Designing an antibody Fv against a bacterial pyrophosphatase

The target is a pyrophosphatase from Gammaproteobacteria, and the sequence used may be one domain of it.

Target sequence: MNTNEFIEAIKIVVRDAAIEDSISLLESPPGRNPSKTTLDLTTFYNRQANDDKEMINKIIESAVDEAIFGLLCVLDGVRAIENEDDKGTLDLYFTKSKSVHLNKDRNLHDIYN

The binder is an antibody Fv, made of a heavy chain (HC) and a light chain (LC), each numbered sequentially from its first residue.

Starting design: VH: EVQLQQSGPELVKPGASVKMSCKASGYTFTSRIMHWVKQKPGQGLEWIGYINPDSGNTKYNEKFKGKATLTSDKSSSTAYMELSSLTSEDSAVYYCARGVYFSYWGQGTLVTVSA VL: DIVMTQSPATLSVTPGDRVSLSCRASQSVGGDLHWYRQKSHESPRLLIKYVNRLHSGIPSRFSGSGSGSDFTLSINSVEPEDVGVYYCQNSVDLLATFGSGTKLEIK

Predicted structure:
């Protein structure tokens, strides 16, 4: 798996799934006894007109994208998670019969965007 | 509300090609991948492949490589599938479907290949 | 490639019966297993996602269970509207593979 294949997988497995699962939760929460917060959000969502639901769904998409982009920026070393001059590095490998250094070029966030 | 509106039925001759469409509405077209599924009369569902409308990247079931070509048009929010070198084995209903799990399906496009 | 095998191929029942439909994967799919019903002349409809999560608007008489490679869709009291073909589908490997289908008929 190379870097481009990895980002495409993330978009499907992480991004699209998070968006669909979030919307599905708003439409109908799983389980017997959802939390008060979950029920309040579900009630709010389901009383909205279709155009307004579409706008809420776009907000969800934007929030998911911003979170994933931020994580990829951290992995690429362009967003700091330390407040020290001598910072550690983050290296991401996909290992099977061979090992691929996925963030070698520090461009995960660029490929995602 | 999410809708996937597919193009109408096609009657085509063996050896020809056909291109069908799936017009999406009710969501941001480029934000989700689009799958295509084949169903021969009286038979089960067979996954063809997907397209990511944002990047244009595609993935195909090996069985359909060389048979199906998936494209999309961002400006019209429309996904397309072209089937080439048609034979009677290509006579089927073809669906578009969206998502990681297919919560939204088009109504299907009937393709009939007849001499 | 993962092969999804469903059994029985056809099931004839009386309204009110409790039924179970089987789906077996050739290798583990974890929890990436979904169920659909297709009525005659209609598009498939999602019933259950991730093995046991009921999709929005689906009646509570439907349930799912299983893990790994063996999965079951249950209907605790079949209604006439449940006639159709039921498909399982895995989404592991970023691919979509459907099972062979189980046709549910009313006697």

Everything here is computed, not measured: the structures are models, and a structure prediction model's score for the interface, not a laboratory assay, decided whether each mutant counted as better or worse.

The first mutant carried one mutation, HC G99->M, in CDR-H3. It was predicted to bind far more weakly than the starting design, which therefore remained the working design. G99 had only brushed against the target's E20, and the model could not settle on a position for the methionine. A likely reason is size: glycine has no side chain, and a long one may not have fitted in that space.

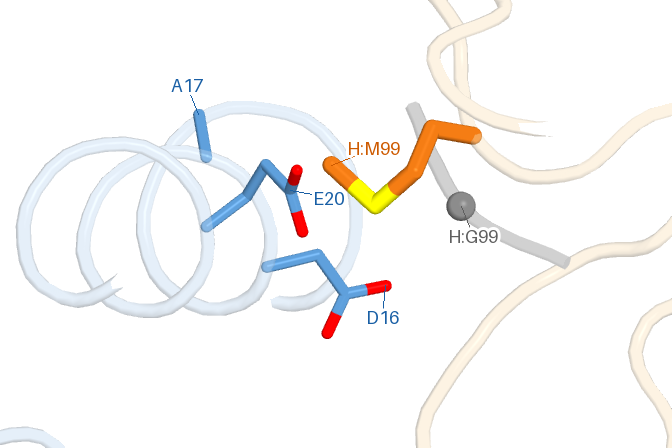
HC G99->M, with the original residue in gray, the new one in orange and the target's D16, A17 and E20 in blue. Each close-up shows one of several predicted models, with close polar atoms joined by dashes; the text counts only contacts that most of the models share.

The second mutant combined HC S31->R in CDR-H1, HC N57->S in CDR-H2 and LC H55->Y in CDR-L2. By the model, it was much less likely to bind, and the working design was unchanged. S31 had hydrogen-bonded to the target's R15 through its backbone and to E61, N57 had hydrogen-bonded to E8, and H55 had no lasting contact. None of the three new side chains was placed with confidence, so the contacts cannot show which mutation did the harm.

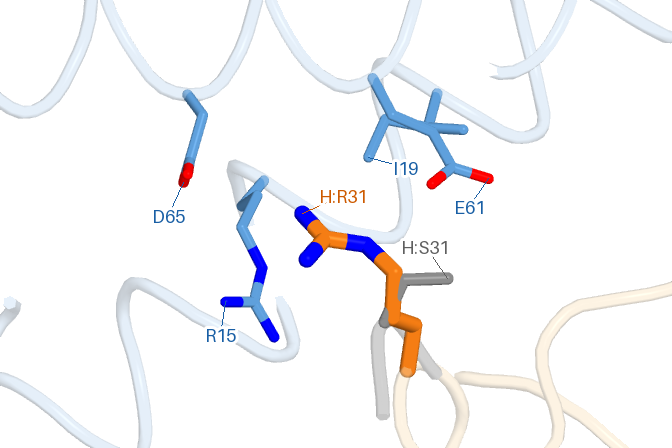
HC S31->R near the target's R15, I19, E61 and D65.

The next mutant joined HC S31->K, HC N52->Y in CDR-H2 and LC H55->Y. Predicted affinity increased plainly, and this became the working design. K31 formed a salt bridge with the target's D65 and lay against R15. N52 had made one hydrogen bond to E8, whereas Y52 covered E8, K11 and I12 and hydrogen-bonded to R15. LC Y55 gained a hydrogen bond to E20. Nearby, HC T28 took up a hydrogen bond to E61, while HC R32 left E61 and I19 for a salt bridge with D16. The larger, more varied contacts probably helped, but the three mutations cannot be credited separately.

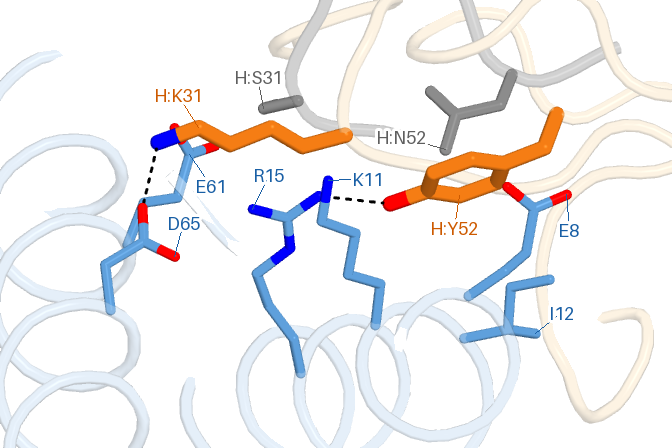
HC S31->K and HC N52->Y with the target's E8, K11, I12, R15, E61 and D65.

LC K49->Q, in the framework beside CDR-L2, was then tested alone. The mutant was predicted to bind more weakly, so the mutation was not kept. In the working design K49 made a salt bridge with the target's D21; Q49 only grazed that residue. Glutamine is polar but uncharged, and the lost charge pairing with an acid plausibly accounts for the drop.

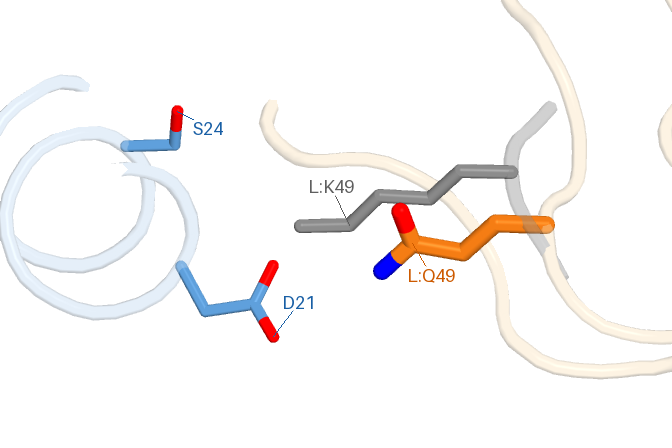
LC K49->Q beside the target's D21 and S24.

Two serines changed together in the following mutant: HC S55->Y in CDR-H2 and HC S103->D in CDR-H3. It was far less likely to bind, by the model, and the working design stood. S55 had hydrogen-bonded to the target's E8 and S103 to E20, but neither replacement received a reliable position. Aspartate would bring negative charge towards the acidic E20, a plausible source of trouble, though the pairing leaves each mutation's share unknown.

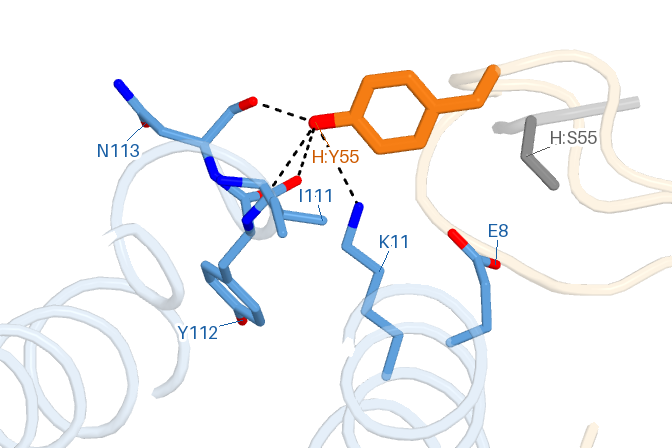
HC S55->Y with the target's E8, K11, I111, Y112 and N113.

HC R32->N, in CDR-H1, came with HC S55->A. Predicted affinity decreased sharply, and neither mutation was carried forward. R32 had made salt bridges with the target's D16 and E20; N32 merely skimmed D16. A55 lost the hydrogen bond to E8. Other contacts went too, including the salt bridge between HC D54 and the target's R15, while HC Y52 gained a hydrogen bond to D16. Asparagine's lack of charge may explain much of the loss, but A55 could have contributed.

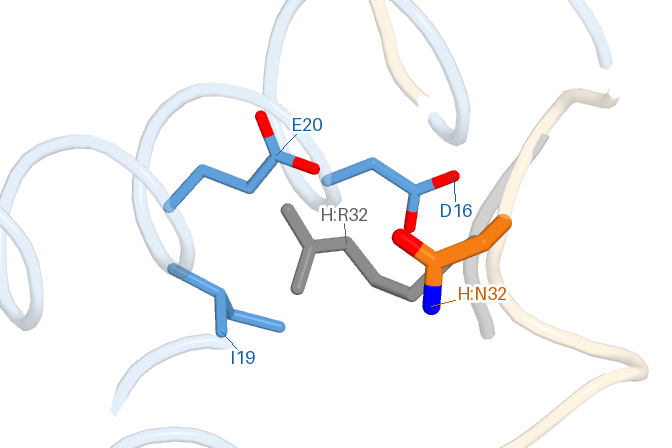
HC R32->N facing the target's D16, I19 and E20.

HC R32->N returned in a mutant with LC K49->M and LC L94->E, the last in CDR-L3. This combination, too, was predicted to bind much more weakly, leaving the working design as it was. It put at risk the salt bridges of R32 with the target's D16 and E20, that of K49 with D21, and the packing of L94 on I12 and V13. No new side chain was confidently placed. Removing two positive charges from an acidic surface is a reasonable suspect, but no single mutation can be blamed.

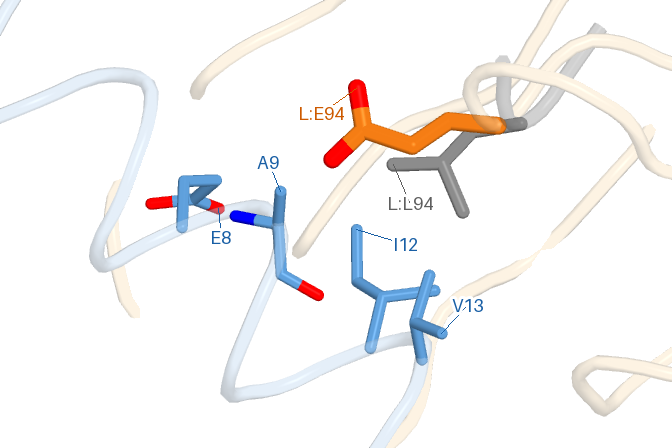
LC L94->E near the target's E8, A9, I12 and V13.

A single mutation followed, LC L54->I in CDR-L2. The model expected essentially the same binding, and the working design was kept. Leucine and isoleucine alike made only marginal contact with the target's P30. The two are similar in size and equally nonpolar, which fits the absence of any real change.

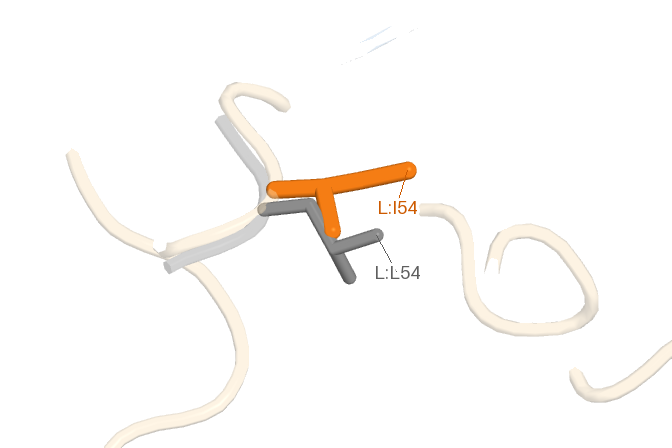
LC L54->I, with no target residue close enough to be drawn.

HC D54->E, in CDR-H2, was also made alone. This mutant was predicted to bind more tightly, and it became the working design. Aspartate had bridged the target's K11 and R15, and glutamate bridged the same two residues, so the list of contacts does not explain the gain. Glutamate keeps the negative charge on a slightly longer side chain, which may have suited the two basic partners better.

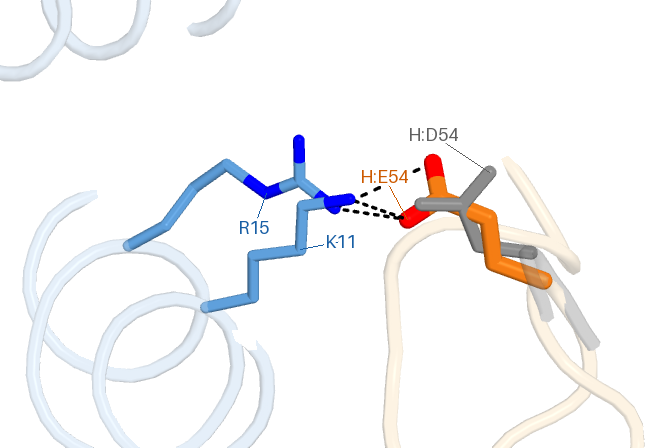
HC D54->E with the target's K11 and R15.

Next came HC K31->R, HC E54->S and LC R53->Y, the last in CDR-L2. By the model, the mutant was less likely to bind, so K31, E54 and R53 stayed. R31 kept the salt bridge with the target's D65 and added one with E61, still close to the like-charged R15. S54, however, had no steady contact where E54 had bridged K11 and R15, and LC position 53 had none before or after. Losing the charge at 54 is the likeliest cause, although HC R32 also lost its salt bridge with D16.

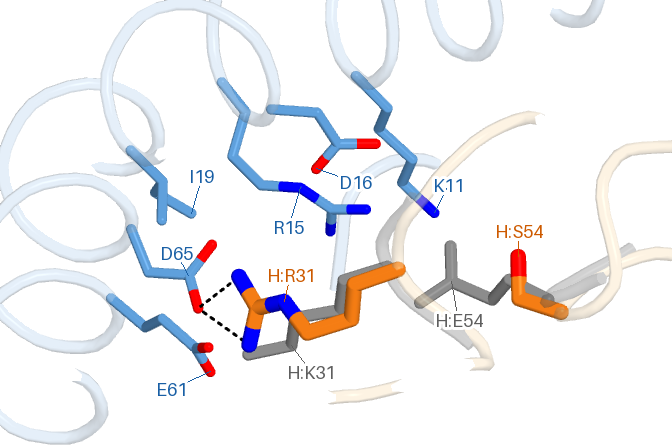
HC K31->R and HC E54->S with the target's K11, R15, D16, I19, E61 and D65.

HC N57->R and LC Y55->V were paired in another mutant. Predicted affinity decreased, and the working design did not change. R57 exchanged a hydrogen bond with the target's E8 for a salt bridge while still packing there, but HC Y52 no longer packed on E8. On the light chain, V55 lost the hydrogen bond to E20 and the packing on S24 that Y55 had provided. Valine is smaller and cannot hydrogen-bond through its side chain, so that loss may have outweighed the new salt bridge.

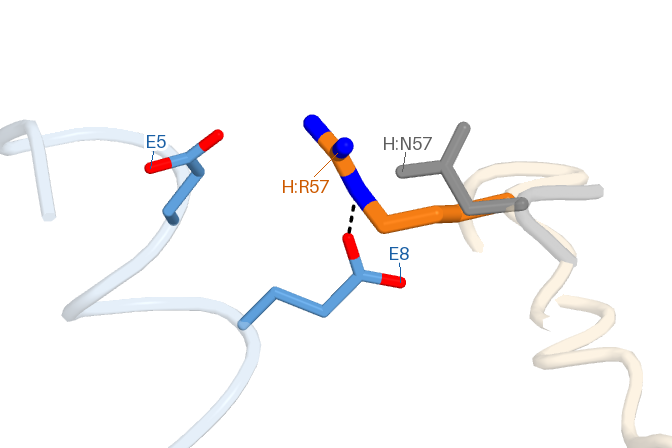
HC N57->R beside the target's E5 and E8.

The mutant with HC R32->L and HC Y52->T was predicted to bind far more weakly, and both original residues were retained. L32 still packed on the target's D16 and E20 but had lost both salt bridges. T52 just reached E8, whereas Y52 had also packed on I12 and hydrogen-bonded to R15. An uncharged side chain facing two acids, together with a small one replacing a broad aromatic ring, offers a sensible explanation, but not a division of blame.

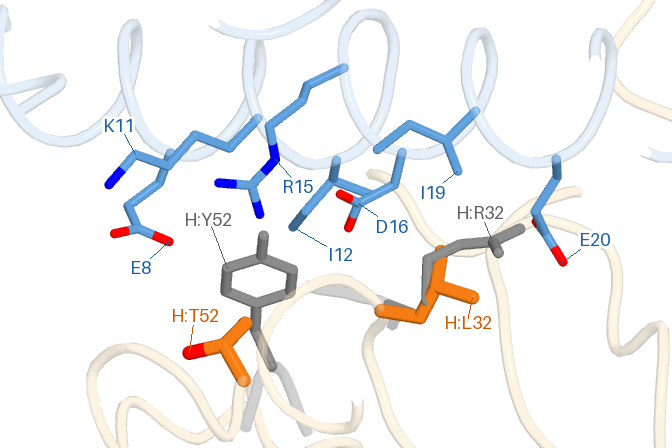
HC R32->L and HC Y52->T among the target's E8, K11, I12, R15, D16, I19 and E20.

HC Y52->V was then combined with HC N57->K and HC G99->T. The model rated this mutant much less likely to bind, so none of the three was adopted. V52 packed only on the target's E8, giving up I12 and R15. K57 also packed on E8, but without N57's hydrogen bond. T99 gained contacts, hydrogen-bonding to D16 and packing on D16 and E20. Those gains evidently did not compensate, perhaps because valine is too small to replace the tyrosine.

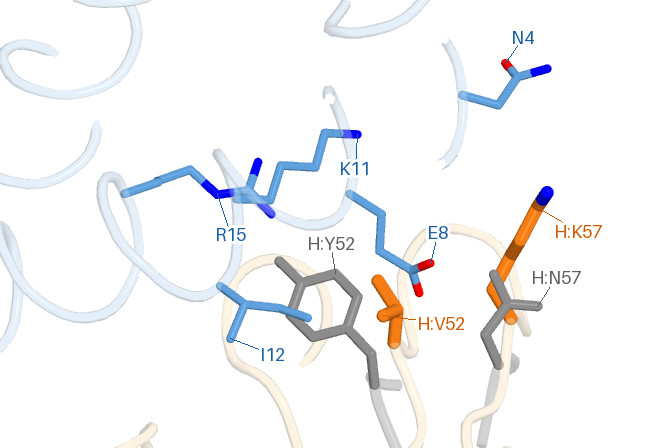
HC Y52->V and HC N57->K with the target's N4, E8, K11, I12 and R15.

HC I33->F, in CDR-H1, was joined by HC G99->T. This mutant was expected to bind more weakly, and the working design remained in place. F33 packed more widely, on the target's E8, K11, I12 and D16, but lost the backbone hydrogen bond that I33 had made to D16. T99 packed on E20. Meanwhile HC K31 lost its salt bridge with D65. The bulkier ring may have disturbed its surroundings, though T99 could equally have done so.

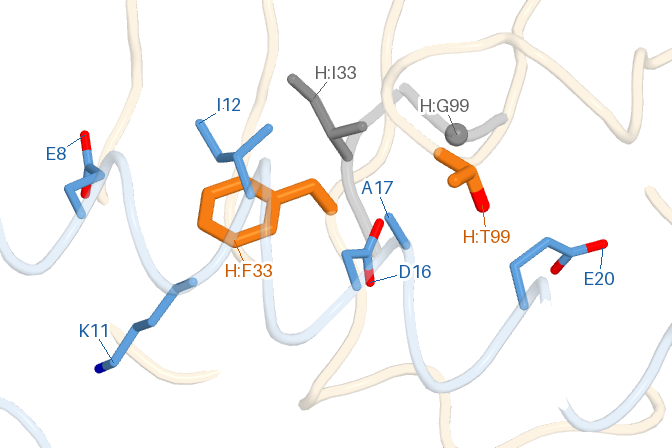
HC I33->F and HC G99->T with the target's E8, K11, I12, D16, A17 and E20.

HC Y104->R, in CDR-H3, and LC Y50->H, in CDR-L2, were introduced together. Predicted affinity increased, and the pair entered the working design. Y104 had lightly touched the target's E20 and E27; R104 formed a salt bridge with E27. LC H50 gave up a glancing contact with A17. Around them, HC V100 gained a backbone hydrogen bond to D16, and both V100 and HC Y101 now packed on A17. The new pairing of opposite charges is the clearest candidate for the gain, but H50's part was not isolated.

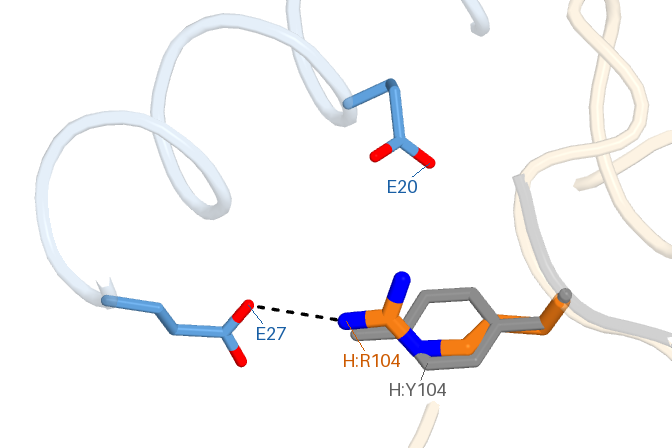
HC Y104->R with the target's E20 and E27.

A further mutant held HC I33->L, HC N57->I and LC L94->E. It was predicted to bind less tightly, and the working design was kept. L33 preserved both the packing on the target's I12 and the backbone hydrogen bond to D16, so the listed contacts show no loss there. I57 still packed on E8 but lost its hydrogen bond, and E94 lost all steady contact with I12 and V13. Placing a charged side chain where a nonpolar one had met nonpolar residues probably hurt.

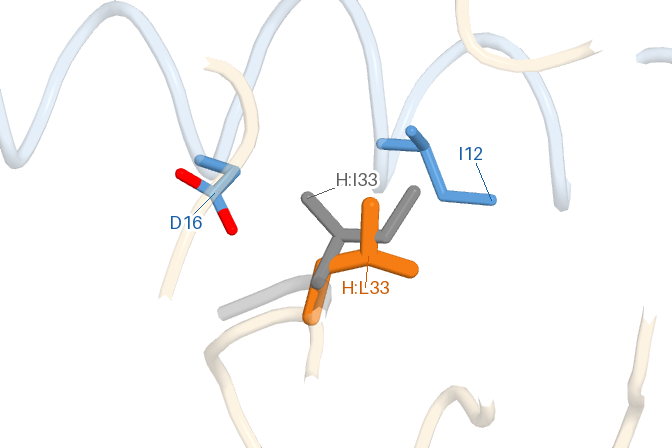
HC I33->L beside the target's I12 and D16.

HC G26->Y and HC I33->D, both in CDR-H1, made up the following mutant. Its predicted affinity decreased greatly, and it was set aside. G26 had only a slight contact with the target's E54, while I33 had packed on I12 and hydrogen-bonded to D16 through its backbone. Neither new side chain had a dependable position. Aspartate would put a negative charge beside nonpolar I12 and acidic D16, a poor match on general grounds, but the bulky Y26 may also have interfered.

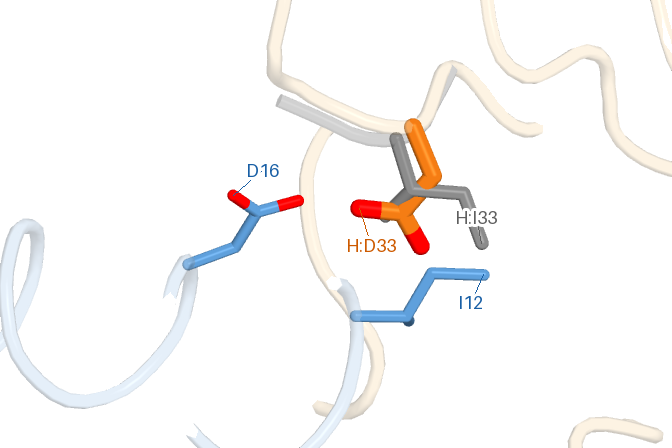
HC I33->D near the target's I12 and D16.

HC K31->D, HC S55->H and LC S56->T, the last in CDR-L2, were tried together. The model predicted far weaker binding, and the working design was left intact. D31 exchanged the salt bridge with the target's D65 for one with R15, but now sat near the like-charged E61. H55 lost the hydrogen bond to E8 and just touched K11. T56 lost S56's hydrogen bonds to S24 and to the backbones of S24, L25 and S28. The reversed charge at 31 and the bulkier residue at 56 are both plausible causes.

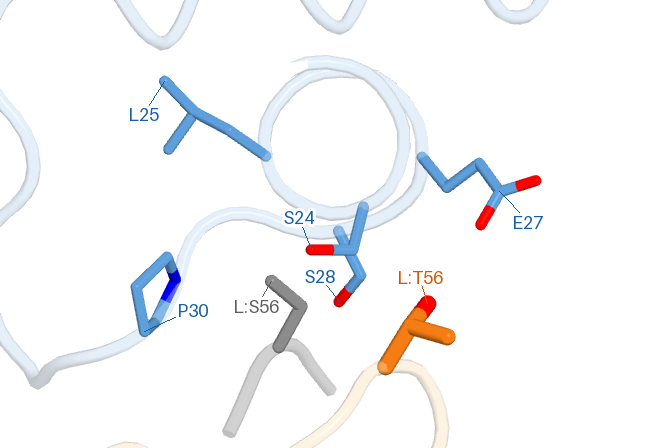
LC S56->T with the target's S24, L25, E27, S28 and P30.

The best design overall was thus the one that gained HC Y104->R and LC Y50->H. It also carried HC S31->K, HC N52->Y, HC D54->E and LC H55->Y, and was predicted to bind far more tightly than the starting design.

Best design: VH: EVQLQQSGPELVKPGASVKMSCKASGYTFTKRIMHWVKQKPGQGLEWIGYIYPESGNTKYNEKFKGKATLTSDKSSSTAYMELSSLTSEDSAVYYCARGVYFSRWGQGTLVTVSA VL: DIVMTQSPATLSVTPGDRVSLSCRASQSVGGDLHWYRQKSHESPRLLIKHVNRLYSGIPSRFSGSGSGSDFTLSINSVEPEDVGVYYCQNSVDLLATFGSGTKLEIK

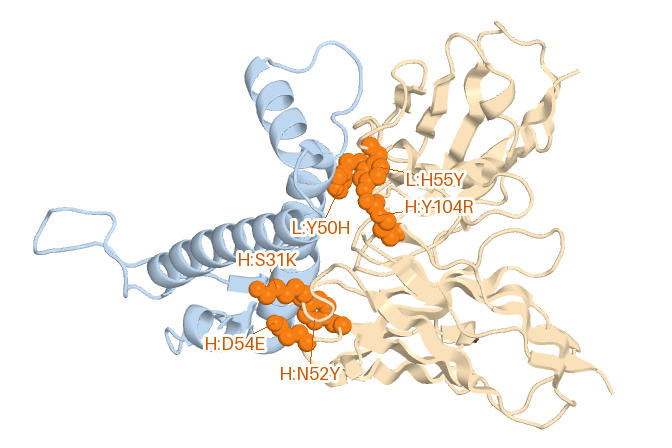
The whole complex, with the target in pale blue, the binder in pale orange and the side chains that differ from the starting design as orange spheres.

This target presents many acids, and the predictions favor meeting them with positive charge: HC R32 for D16 and E20, HC K31 for D65, HC R104 for E27 and LC K49 for D21. Replacing R32 with asparagine or leucine always accompanied a large predicted loss, though never as a lone mutation. Only at LC 49 was loss of charge tested alone. At HC 31, lysine arrived in a successful group; arginine and aspartate appeared only in groups that fared worse.

The basic pair K11 and R15 calls for the opposite, an acid at HC 54. Glutamate was favored over aspartate in a direct comparison, and serine lost ground in company.

Around I12, the predictions favor a broad aromatic side chain at HC 52 and nonpolar ones at HC 33 and LC 94. Tyrosine at 52 outperformed threonine and valine in combinations, and every mutant with glutamate at LC 94 did worse. At HC 33, phenylalanine, leucine and aspartate all appeared in weaker mutants, so isoleucine is the cautious choice.

Small or polar side chains suit the remaining hydrogen-bonding positions: serine at HC 55, asparagine at HC 57 and serine at LC 56, with tyrosine at LC 55. Their replacements all came in groups, so these preferences are tentative. HC G99 is best left as glycine: methionine alone was predicted to be very costly, and threonine never appeared in an improved mutant. LC 54 tolerated isoleucine.

What to avoid, then, is negative charge facing the acids, loss of the positive charges that pair with them, charge against the nonpolar patch, and bulk at HC 99. Whether any of these designs truly binds remains to be tested.